# Minibinder variants against an ABC transporter ATP-binding protein

The target is an ABC transporter ATP-binding protein from Actinomycetes.

Target sequence: MTDHVIAHAFSYRHASRRKPALVDLALKISRGERVLLLGASGSGKSTLLAAIAGVLADEDGEHSGELQVSGTPGMVLPDPDSQVISSRVGDDVAFGCENMCVPRDQIWPRVTQALAQVGLDLPLDHPTSELSGGQKQRLALAGVIALGADIVLLDEP

Starting binder: SNPNMLIIPQLADGDVVEIFFPAEMFPGADTFLDQLKVMYRRLRRMRKQLDPDEDAVEYRAVELAMRILKRFIGDDLDDN

Co-folded model of the target and the binder:
Amino acid sequence: MTDHVIAHAFSYRHASRRKPALVDLALKISRGERVLLLGASGSGKSTLLAAIAGVLADEDGEHSGELQVSGTPGMVLPDPDSQVISSRVGDDVAFGCENMCVPRDQIWPRVTQALAQVGLDLPLDHPTSELSGGQKQRLALAGVIALGADIVLLDEP
Amino acid sequence: SNPNMLIIPQLADGDVVEIFFPAEMFPGADTFLDQLKVMYRRLRRMRKQLDPDEDAVEYRAVELAMRILKRFIGDDLDDN
Repeated sequence: MTDHVIAHAFSYRHASRRKPALVDLALKISRGERVLLLGASGSGKSTLLAAIAGVLADEDGEHSGELQVSGTPGMVLPDPDSQVISSRVGDDVAFGCENMCVPRDQIWPRVTQALAQVGLDLPLDHPTSELSGGQKQRLALAGVIALGADIVLLDEP
Repeated sequence: SNPNMLIIPQLADGDVVEIFFPAEMFPGADTFLDQLKVMYRRLRRMRKQLDPDEDAVEYRAVELAMRILKRFIGDDLDDN
């Protein structure tokens, strides 16, 4: 359909907190739409990103309303060193595909295409230890693209 | 590919600013990197329209968004 993320009267309170992190959130993000949602710490930003990414466990809190996410989310964390998994560029980008059991004949074309999508023109066997911080940021983005994420979440420090 | 993108940078004093980039803004942007550049240039134009004192919240939000995108764009941005 045309929508990727729909929140309707969505509220969430962490079990460890008295105050809700999100109260009656209304949000609609369409396919192909780019959205910068800017808010202060304490506005429920991390909770919203975790909810969209599908990583809030049921025992972690209570919710009401609806949050519908259509598509595969992928998050790029702000610390580039913490995102690097493998010692070689190609293996690092391939990591999510291998975990999702993508057929082997599809993995390396996805890796090559993802690297091109982020402008990281390096051999697949290039050491990740030689990358700059900016190159590690692009590497993490390539990994999310190679996995097939429809919704790319860029978190900030 | 045209993934949605959601960036939630931290602003002081609990303010929330939403900036939408509709899909029709990206014709000819063949790579994801090119799409980030389109977003960055739009934010730069928006910043020129904002008064840093009278529009302080929006101005700081736009500058923060530009800084986030720049981490991925690096020096590849043309200045058109």

All structures and outcomes below are computed predictions, and none has been confirmed by experiment.

## 1. Q10P + E18Q

The short version for Q10P + E18Q: predicted binding is worse than for the template, the best design so far and here the starting binder. Binder Gln10 and Glu18 originally rest against target Ser41 and Leu37, but the candidate cannot be placed reliably. Proline lacks a backbone NH and may disrupt the first strand, though either replacement could be responsible.

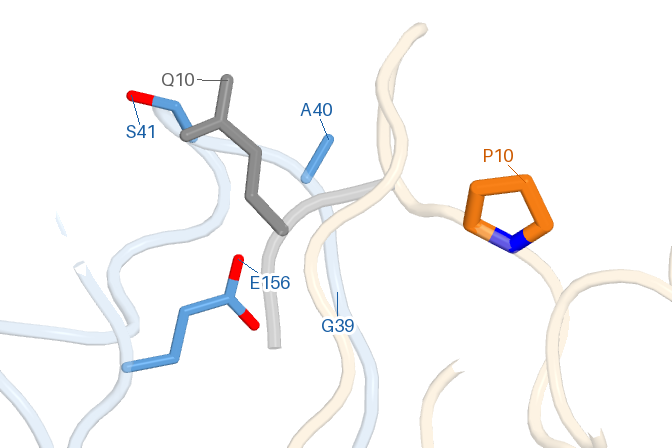
Q10P overlaid on the template's pose near target Gly39, Ala40 and Ser41, with the old side chain gray, the new one orange and target residues blue. Dashes in these pictures mark polar contacts in a single prediction; the discussion ignores those that don't recur across predictions.

## 2. G28E + D76E

Following G28E + D76E, the target is predicted to be bound better, and this candidate becomes the template. Binder loop position 28 has no lasting target contact either way. Glu76 keeps the salt bridge that Asp76 makes with target Arg138. Its longer reach may suit that pairing, but neither replacement is tested alone.

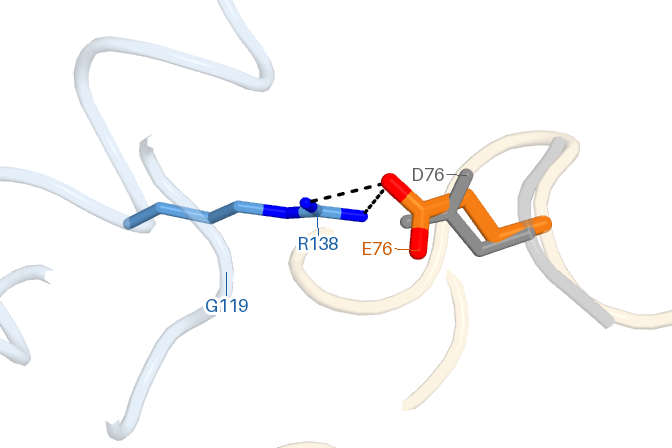
D76E beside target Gly119 and Arg138.

## 3. I8V

The modelled interface for I8V is likely worse than that of the template, which is retained. In the binder's first strand, Ile8 only grazes target Leu37 and Leu154, whereas Val8 lies against Leu37, Lys45 and Leu49 and forms a backbone hydrogen bond with Leu154. These added contacts do not explain the decline.

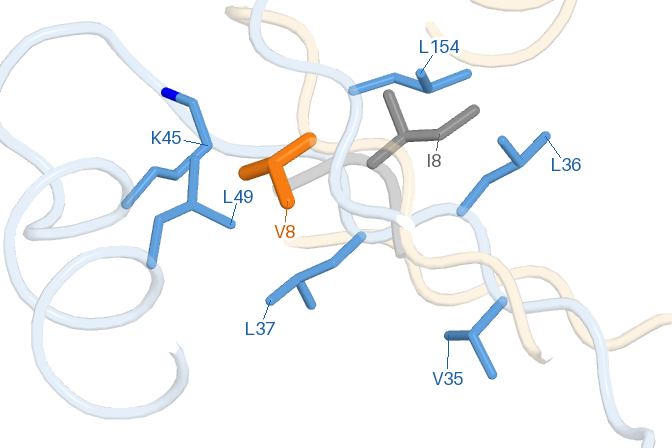
I8V with target Leu37, Lys45, Leu49 and Leu154.

## 4. F20P + P27A

Predicted binding with F20P + P27A improves, and both replacements carry forward. Phe20, in the binder's second strand, lies against target Glu33 and Val35, while Pro20 merely brushes Arg34. Binder loop position 27 stays clear of the target. Elsewhere, binder Met39 gains contact with target Leu36 as binder Ile19 loses it. The contacts offer no clear reason for the gain.

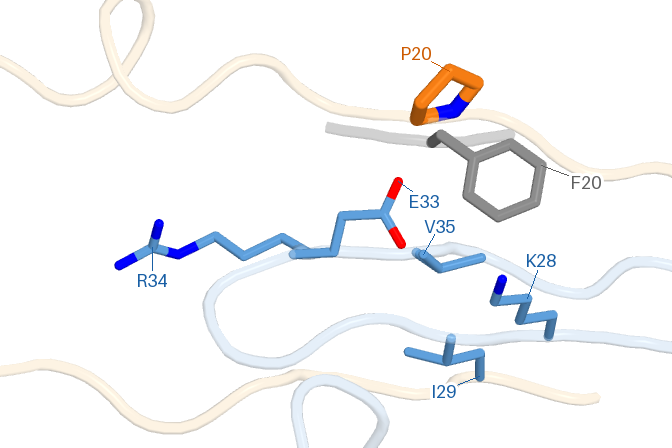
F20P near target Glu33, Arg34 and Val35.

## 5. L33N

In short, L33N is predicted to bind worse and is dropped. Leu33, in the binder's first helix, forms a backbone hydrogen bond with target Gln117 and nestles against Val118 and Arg138. Asn33 keeps the first two contacts but loses Arg138. A small polar amide is probably a poor match for valine and the hydrocarbon stem of arginine.

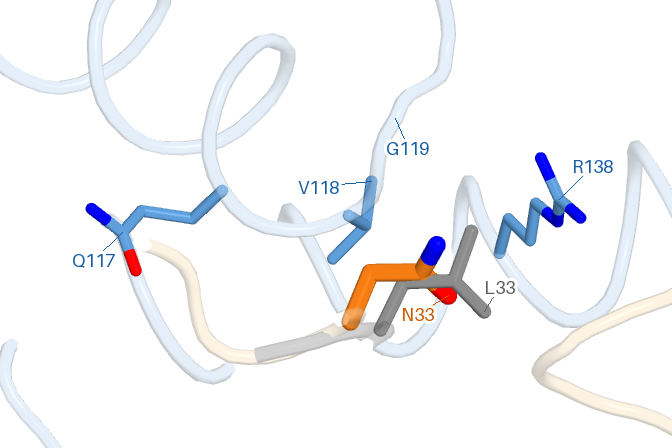
L33N with target Gln117, Val118 and Arg138.

## 6. I8V + L36E

Following I8V + L36E, the target is expected to be bound far worse than by the template. Binder Ile8 now sits against target Leu37 and Leu48, but Val8 makes only glancing contacts. Binder helix position 36 skims target Leu141 as either residue, and binder Phe72 loses target Val76. A charge in these nonpolar surroundings may be costly, though its effect is not isolated.

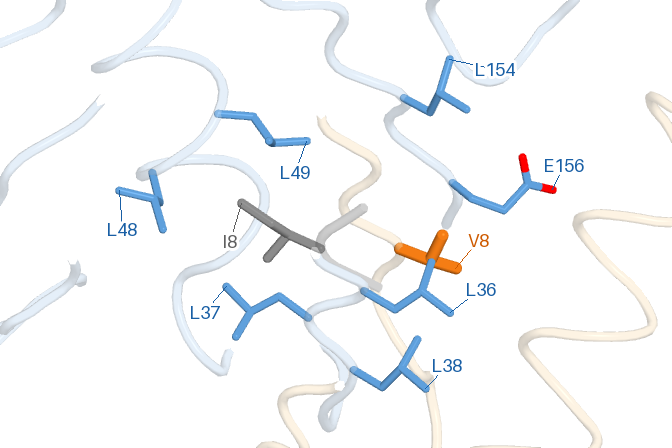
I8V near target Leu37, Leu48 and Leu154.

## 7. I8V + A12G

The modelled interface for I8V + A12G is likely about equal to the template's, so neither replacement is kept. Binder position 8 trades target Leu37 and Leu48 for Leu38, and loop residue Gly12 loses Ala12's faint contact with target Ala40 and Ser41. Valine at position 8 therefore does not always bring a penalty.

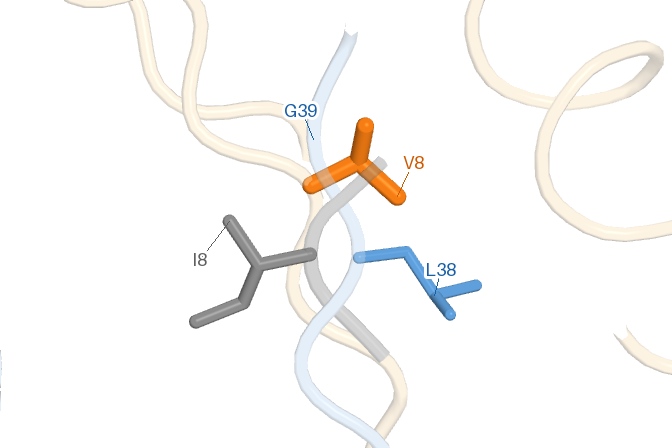
I8V near target Leu38 and Gly39, with the old binder overlaid on the new pose.

## 8. Q10M + V17Y

Predicted binding with Q10M + V17Y holds, and the template stays. Binder Met10 keeps Gln10's backbone bond to target Gly39, adds one to Leu37, and exchanges contact with Ser41 and Lys45 for Leu38. Binder Tyr17, like Val17, pairs with and leans on target Leu38. Both strand positions bond through the backbone, which may explain their tolerance.

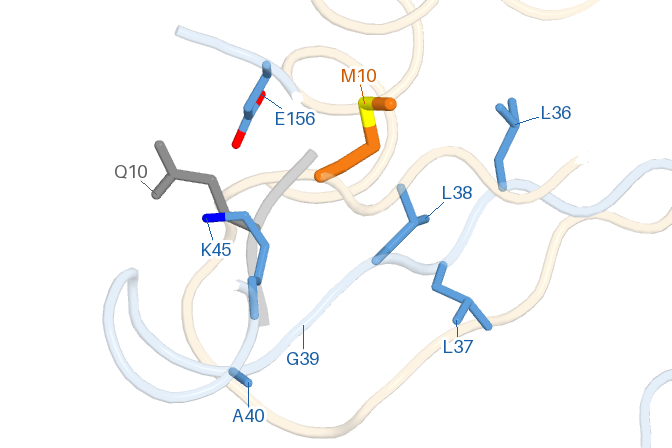
Q10M with target Leu37, Leu38, Gly39 and Lys45.

## 9. L43M + I68V

The short version for L43M + I68V: likely no change in predicted binding, and no new template. In the binder's first helix, Met43 touches target Leu36 more lightly than Leu43 does. In the second, Val68 retains Ile68's contacts with target Leu154 and Glu156. Both replacements preserve nonpolar character, which may suffice.

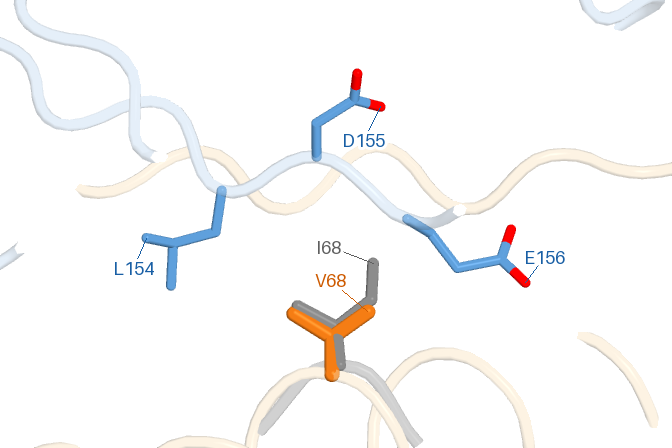
I68V beside target Leu154, Asp155 and Glu156.

## 10. L33F

Following L33F, the target is predicted to be bound worse than by the template. Binder Phe33 keeps leucine's contacts with target Gln117, Val118 and Arg138, but binder Ile73 loses its backbone hydrogen bond to Arg138. The rigid ring may disturb that arginine.

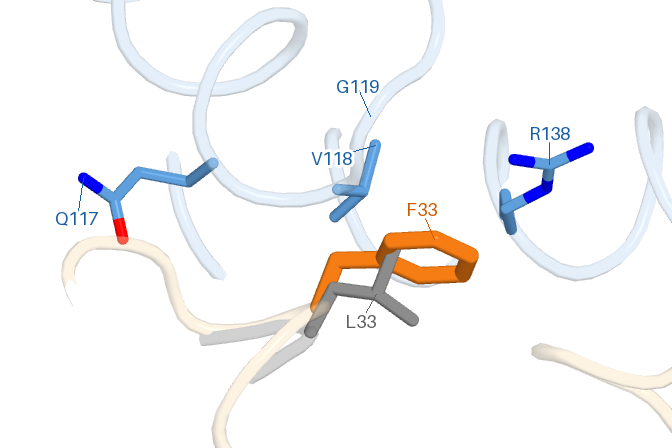
L33F with target Gln117, Val118 and Arg138.

## 11. L33W

The modelled interface for L33W is likely far worse than the template's. Binder Trp33 retains leucine's partners and also reaches target Leu141, yet the bond from binder Ile73 to target Arg138 again disappears. A larger ring with a larger penalty suggests crowding.

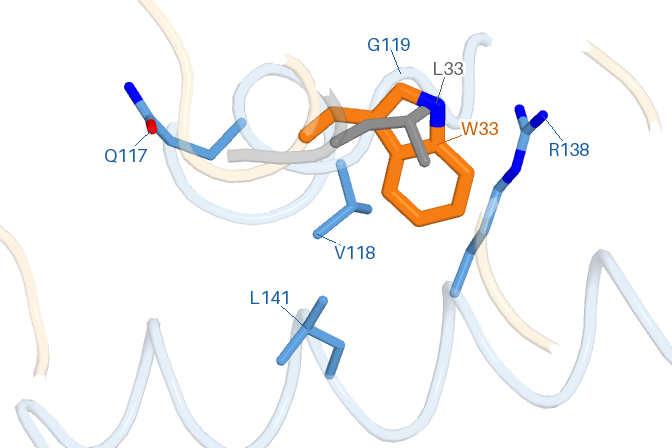
L33W with target Val118, Arg138 and Leu141.

## 12. I19W

Predicted binding with I19W holds, leaving the template in place. In the binder's second strand, Trp19 keeps Ile19's backbone bond to target Leu36 and its contact with Leu38. It also covers the side chain of that Leu36, which binder Met39 no longer touches, so gain and loss may cancel.

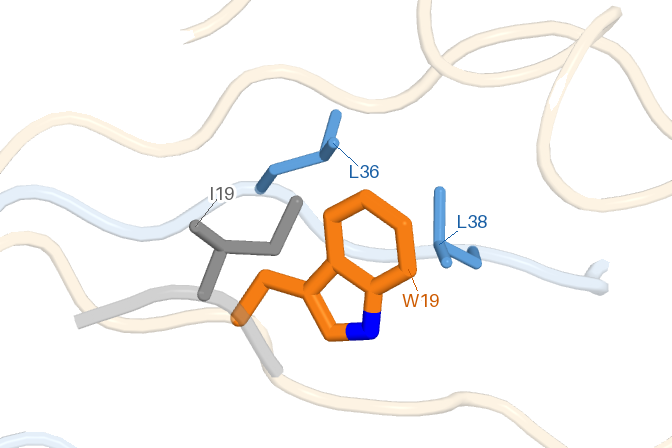
I19W beside target Leu36 and Leu38.

## 13. L33M

In short, L33M is expected to bind worse and is not kept. Binder Met33 meets the same target residues as leucine, namely Gln117, Val118 and Arg138, so the contacts do not explain the loss. Together with the asparagine and aromatic variants, this suggests a site that prefers leucine's compact, branched, nonpolar shape.

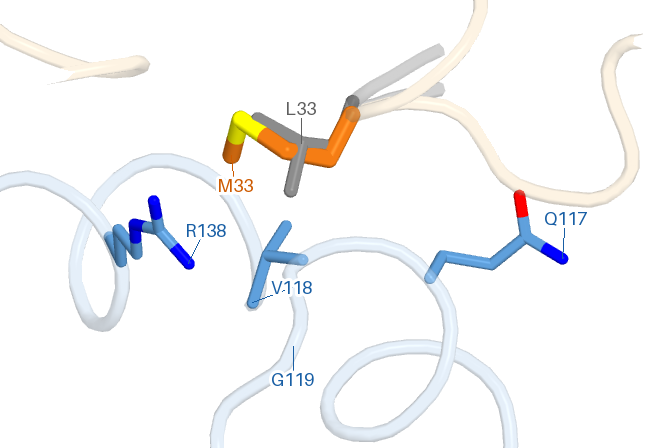
L33M with target Gln117, Val118 and Arg138.

## 14. T31Y + V62I

Following T31Y + V62I, the target is expected to be bound far worse than by the template. Binder loop residue Thr31 rests on target Gln117, and Val62, in the binder's second helix, grazes target Leu38. The candidate has no dependable modelled position. Both side chains grow, so crowding is plausible at either site.

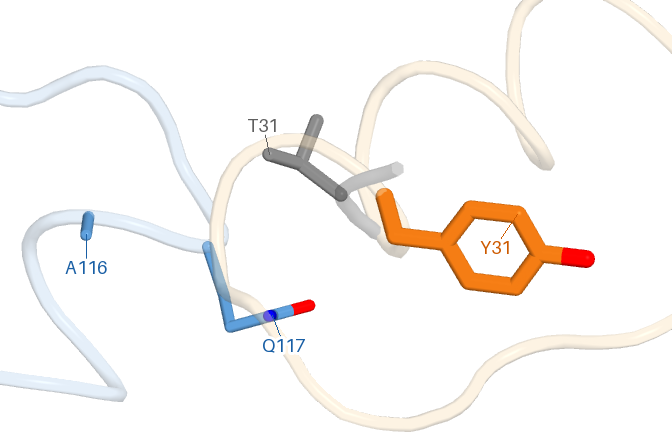
T31Y overlaid on the template's pose near target Ala116 and Gln117.

## 15. P9V

The modelled interface for P9V is likely better than that of the template, which this candidate replaces. Binder Val9 contacts target Leu38 just as Pro9 does, but the binder shifts. Binder Met5 gains contact with target Leu36, while binder Leu6 gains contact with target Val35 and a backbone bond to Arg34. Valine favors extended strands and restores a backbone NH, which probably helps the first strand pair with the target.

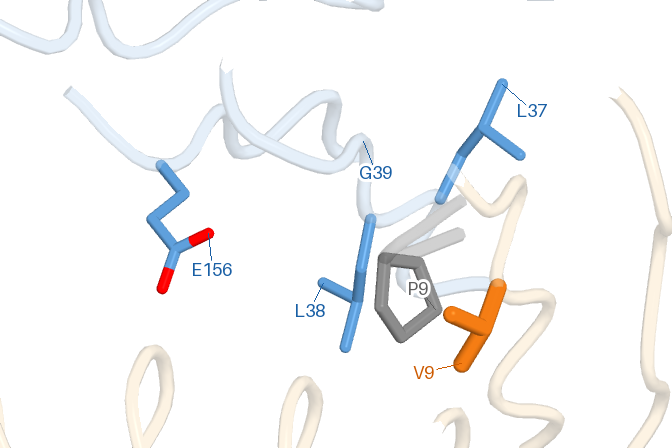
P9V near target Leu37, Leu38 and Gly39.

## 16. L69Y + E76Y

Predicted binding with L69Y + E76Y worsens, and both replacements are discarded. In the binder's second helix, Tyr69 meets target Leu36 more fully than Leu69 does. Binder Tyr76 touches and hydrogen-bonds to target Arg138 but cannot form Glu76's salt bridge. Binder Leu33, Phe72 and Ile73 also lose their contact or bond with that arginine. Losing the charge may unsettle this cluster, although Tyr69 could contribute.

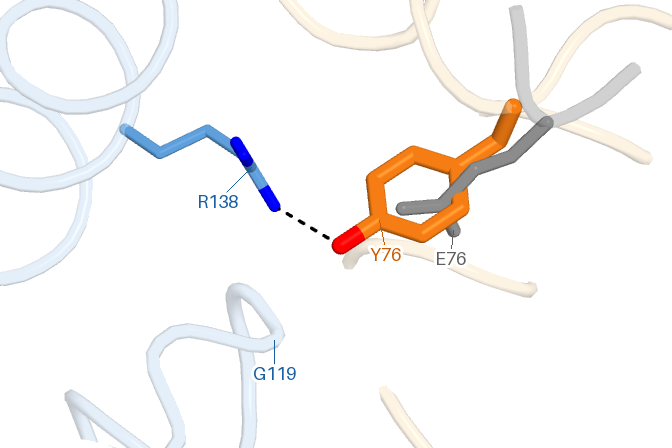
E76Y beside target Gly119 and Arg138.

## 17. I7V + Q10H

The short version for I7V + Q10H: likely no change in predicted binding, so the template stands. Binder Val7 contacts target Leu36 and Leu38 as Ile7 does. Binder His10 loses Gln10's hydrogen bond to target Ser46 and its contact with Leu48, but keeps the backbone bonds to Leu38 and Ala40, which appear to matter more.

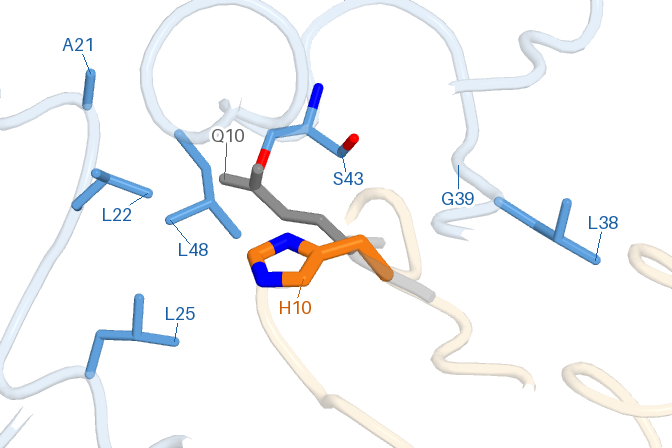
Q10H near target Leu38, Gly39 and Leu48.

## 18. L64M + R71E

Following L64M + R71E, the target is predicted to be bound about as well as by the template, which remains. In the binder's second helix, Met64 keeps target Ala40 and trades Glu156 for Gly39. Binder Glu71 still touches target Pro157 but loses Arg71's hydrogen bonds to Gln137 and the backbone of Pro78 and Asp155. Those bonds may contribute little, unless Met64 compensates.

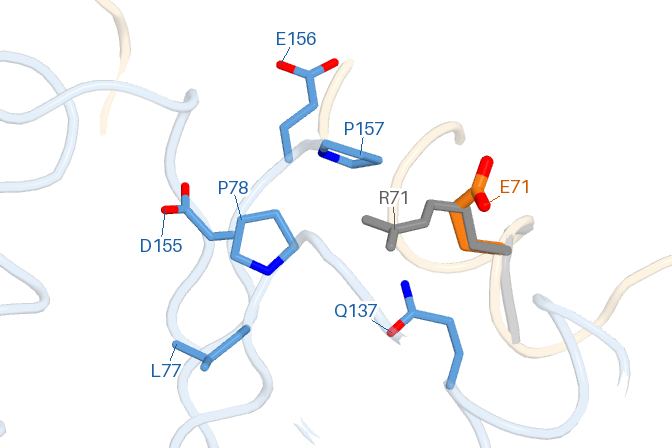
R71E with target Pro78, Gln137, Asp155 and Pro157.

## 19. I8M + Q10Y

The modelled interface for I8M + Q10Y is likely about equal to the template's, and neither replacement is adopted. Binder Met8 keeps Ile8's contacts with target Leu27, Ile29, Val35 and Leu37. Binder Tyr10 gives up target Ser46 for Lys45 and retains Leu48. Both positions keep their backbone bonds, which probably preserves the strand pairing.

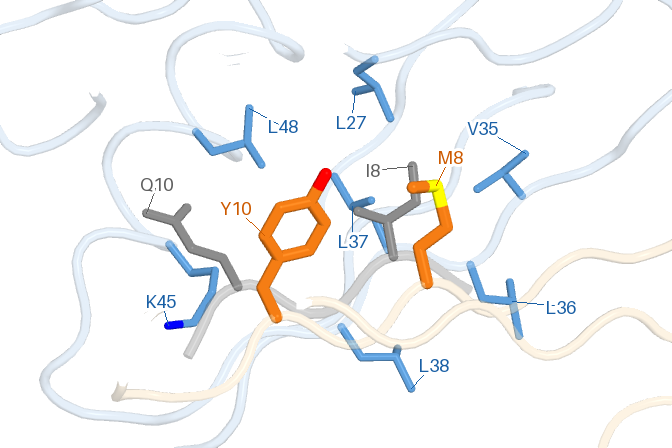
I8M + Q10Y with target Leu27, Val35, Leu37, Lys45 and Leu48.

## Final design and target preferences

The best design is candidate 15, carrying P9V + F20P + P27A + G28E + D76E. It is predicted to bind far better than the starting binder, with a confidently modelled interface.

Final binder: SNPNMLIIVQLADGDVVEIPFPAEMFAEADTFLDQLKVMYRRLRRMRKQLDPDEDAVEYRAVELAMRILKRFIGDELDDN

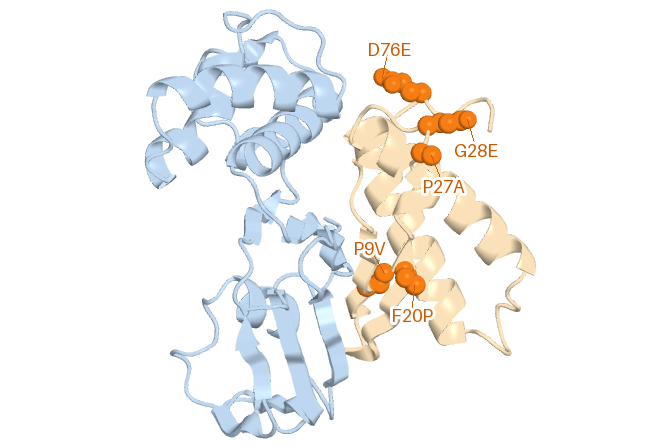
The final complex, with the target pale blue, the binder pale orange and side chains that differ from the start as orange spheres.

The predictions favor a binder strand, residues 4 to 10, that pairs with the backbone of target Arg34, Leu36, Leu38 and Ala40. Nonpolar side chains suit binder positions 5 to 9, with valine preferred over proline at 9 and isoleucine or methionine at 8. Position 10 accepts methionine, histidine or tyrosine in the combinations tried.

Around target Arg138, the predictions favor leucine at binder position 33 and an acidic residue at 76, alongside backbone bonds from binder Phe72 and Ile73. Binder Phe32 and Phe72 both cover target Leu141, although neither is varied.

The predictions disfavor asparagine, methionine and aromatic rings at binder position 33, especially tryptophan. Valine at 8 is never part of a gain. Proline at 10, glutamate at 36 and tyrosine at 31 or 76 also merit caution, though each is tested only beside another replacement.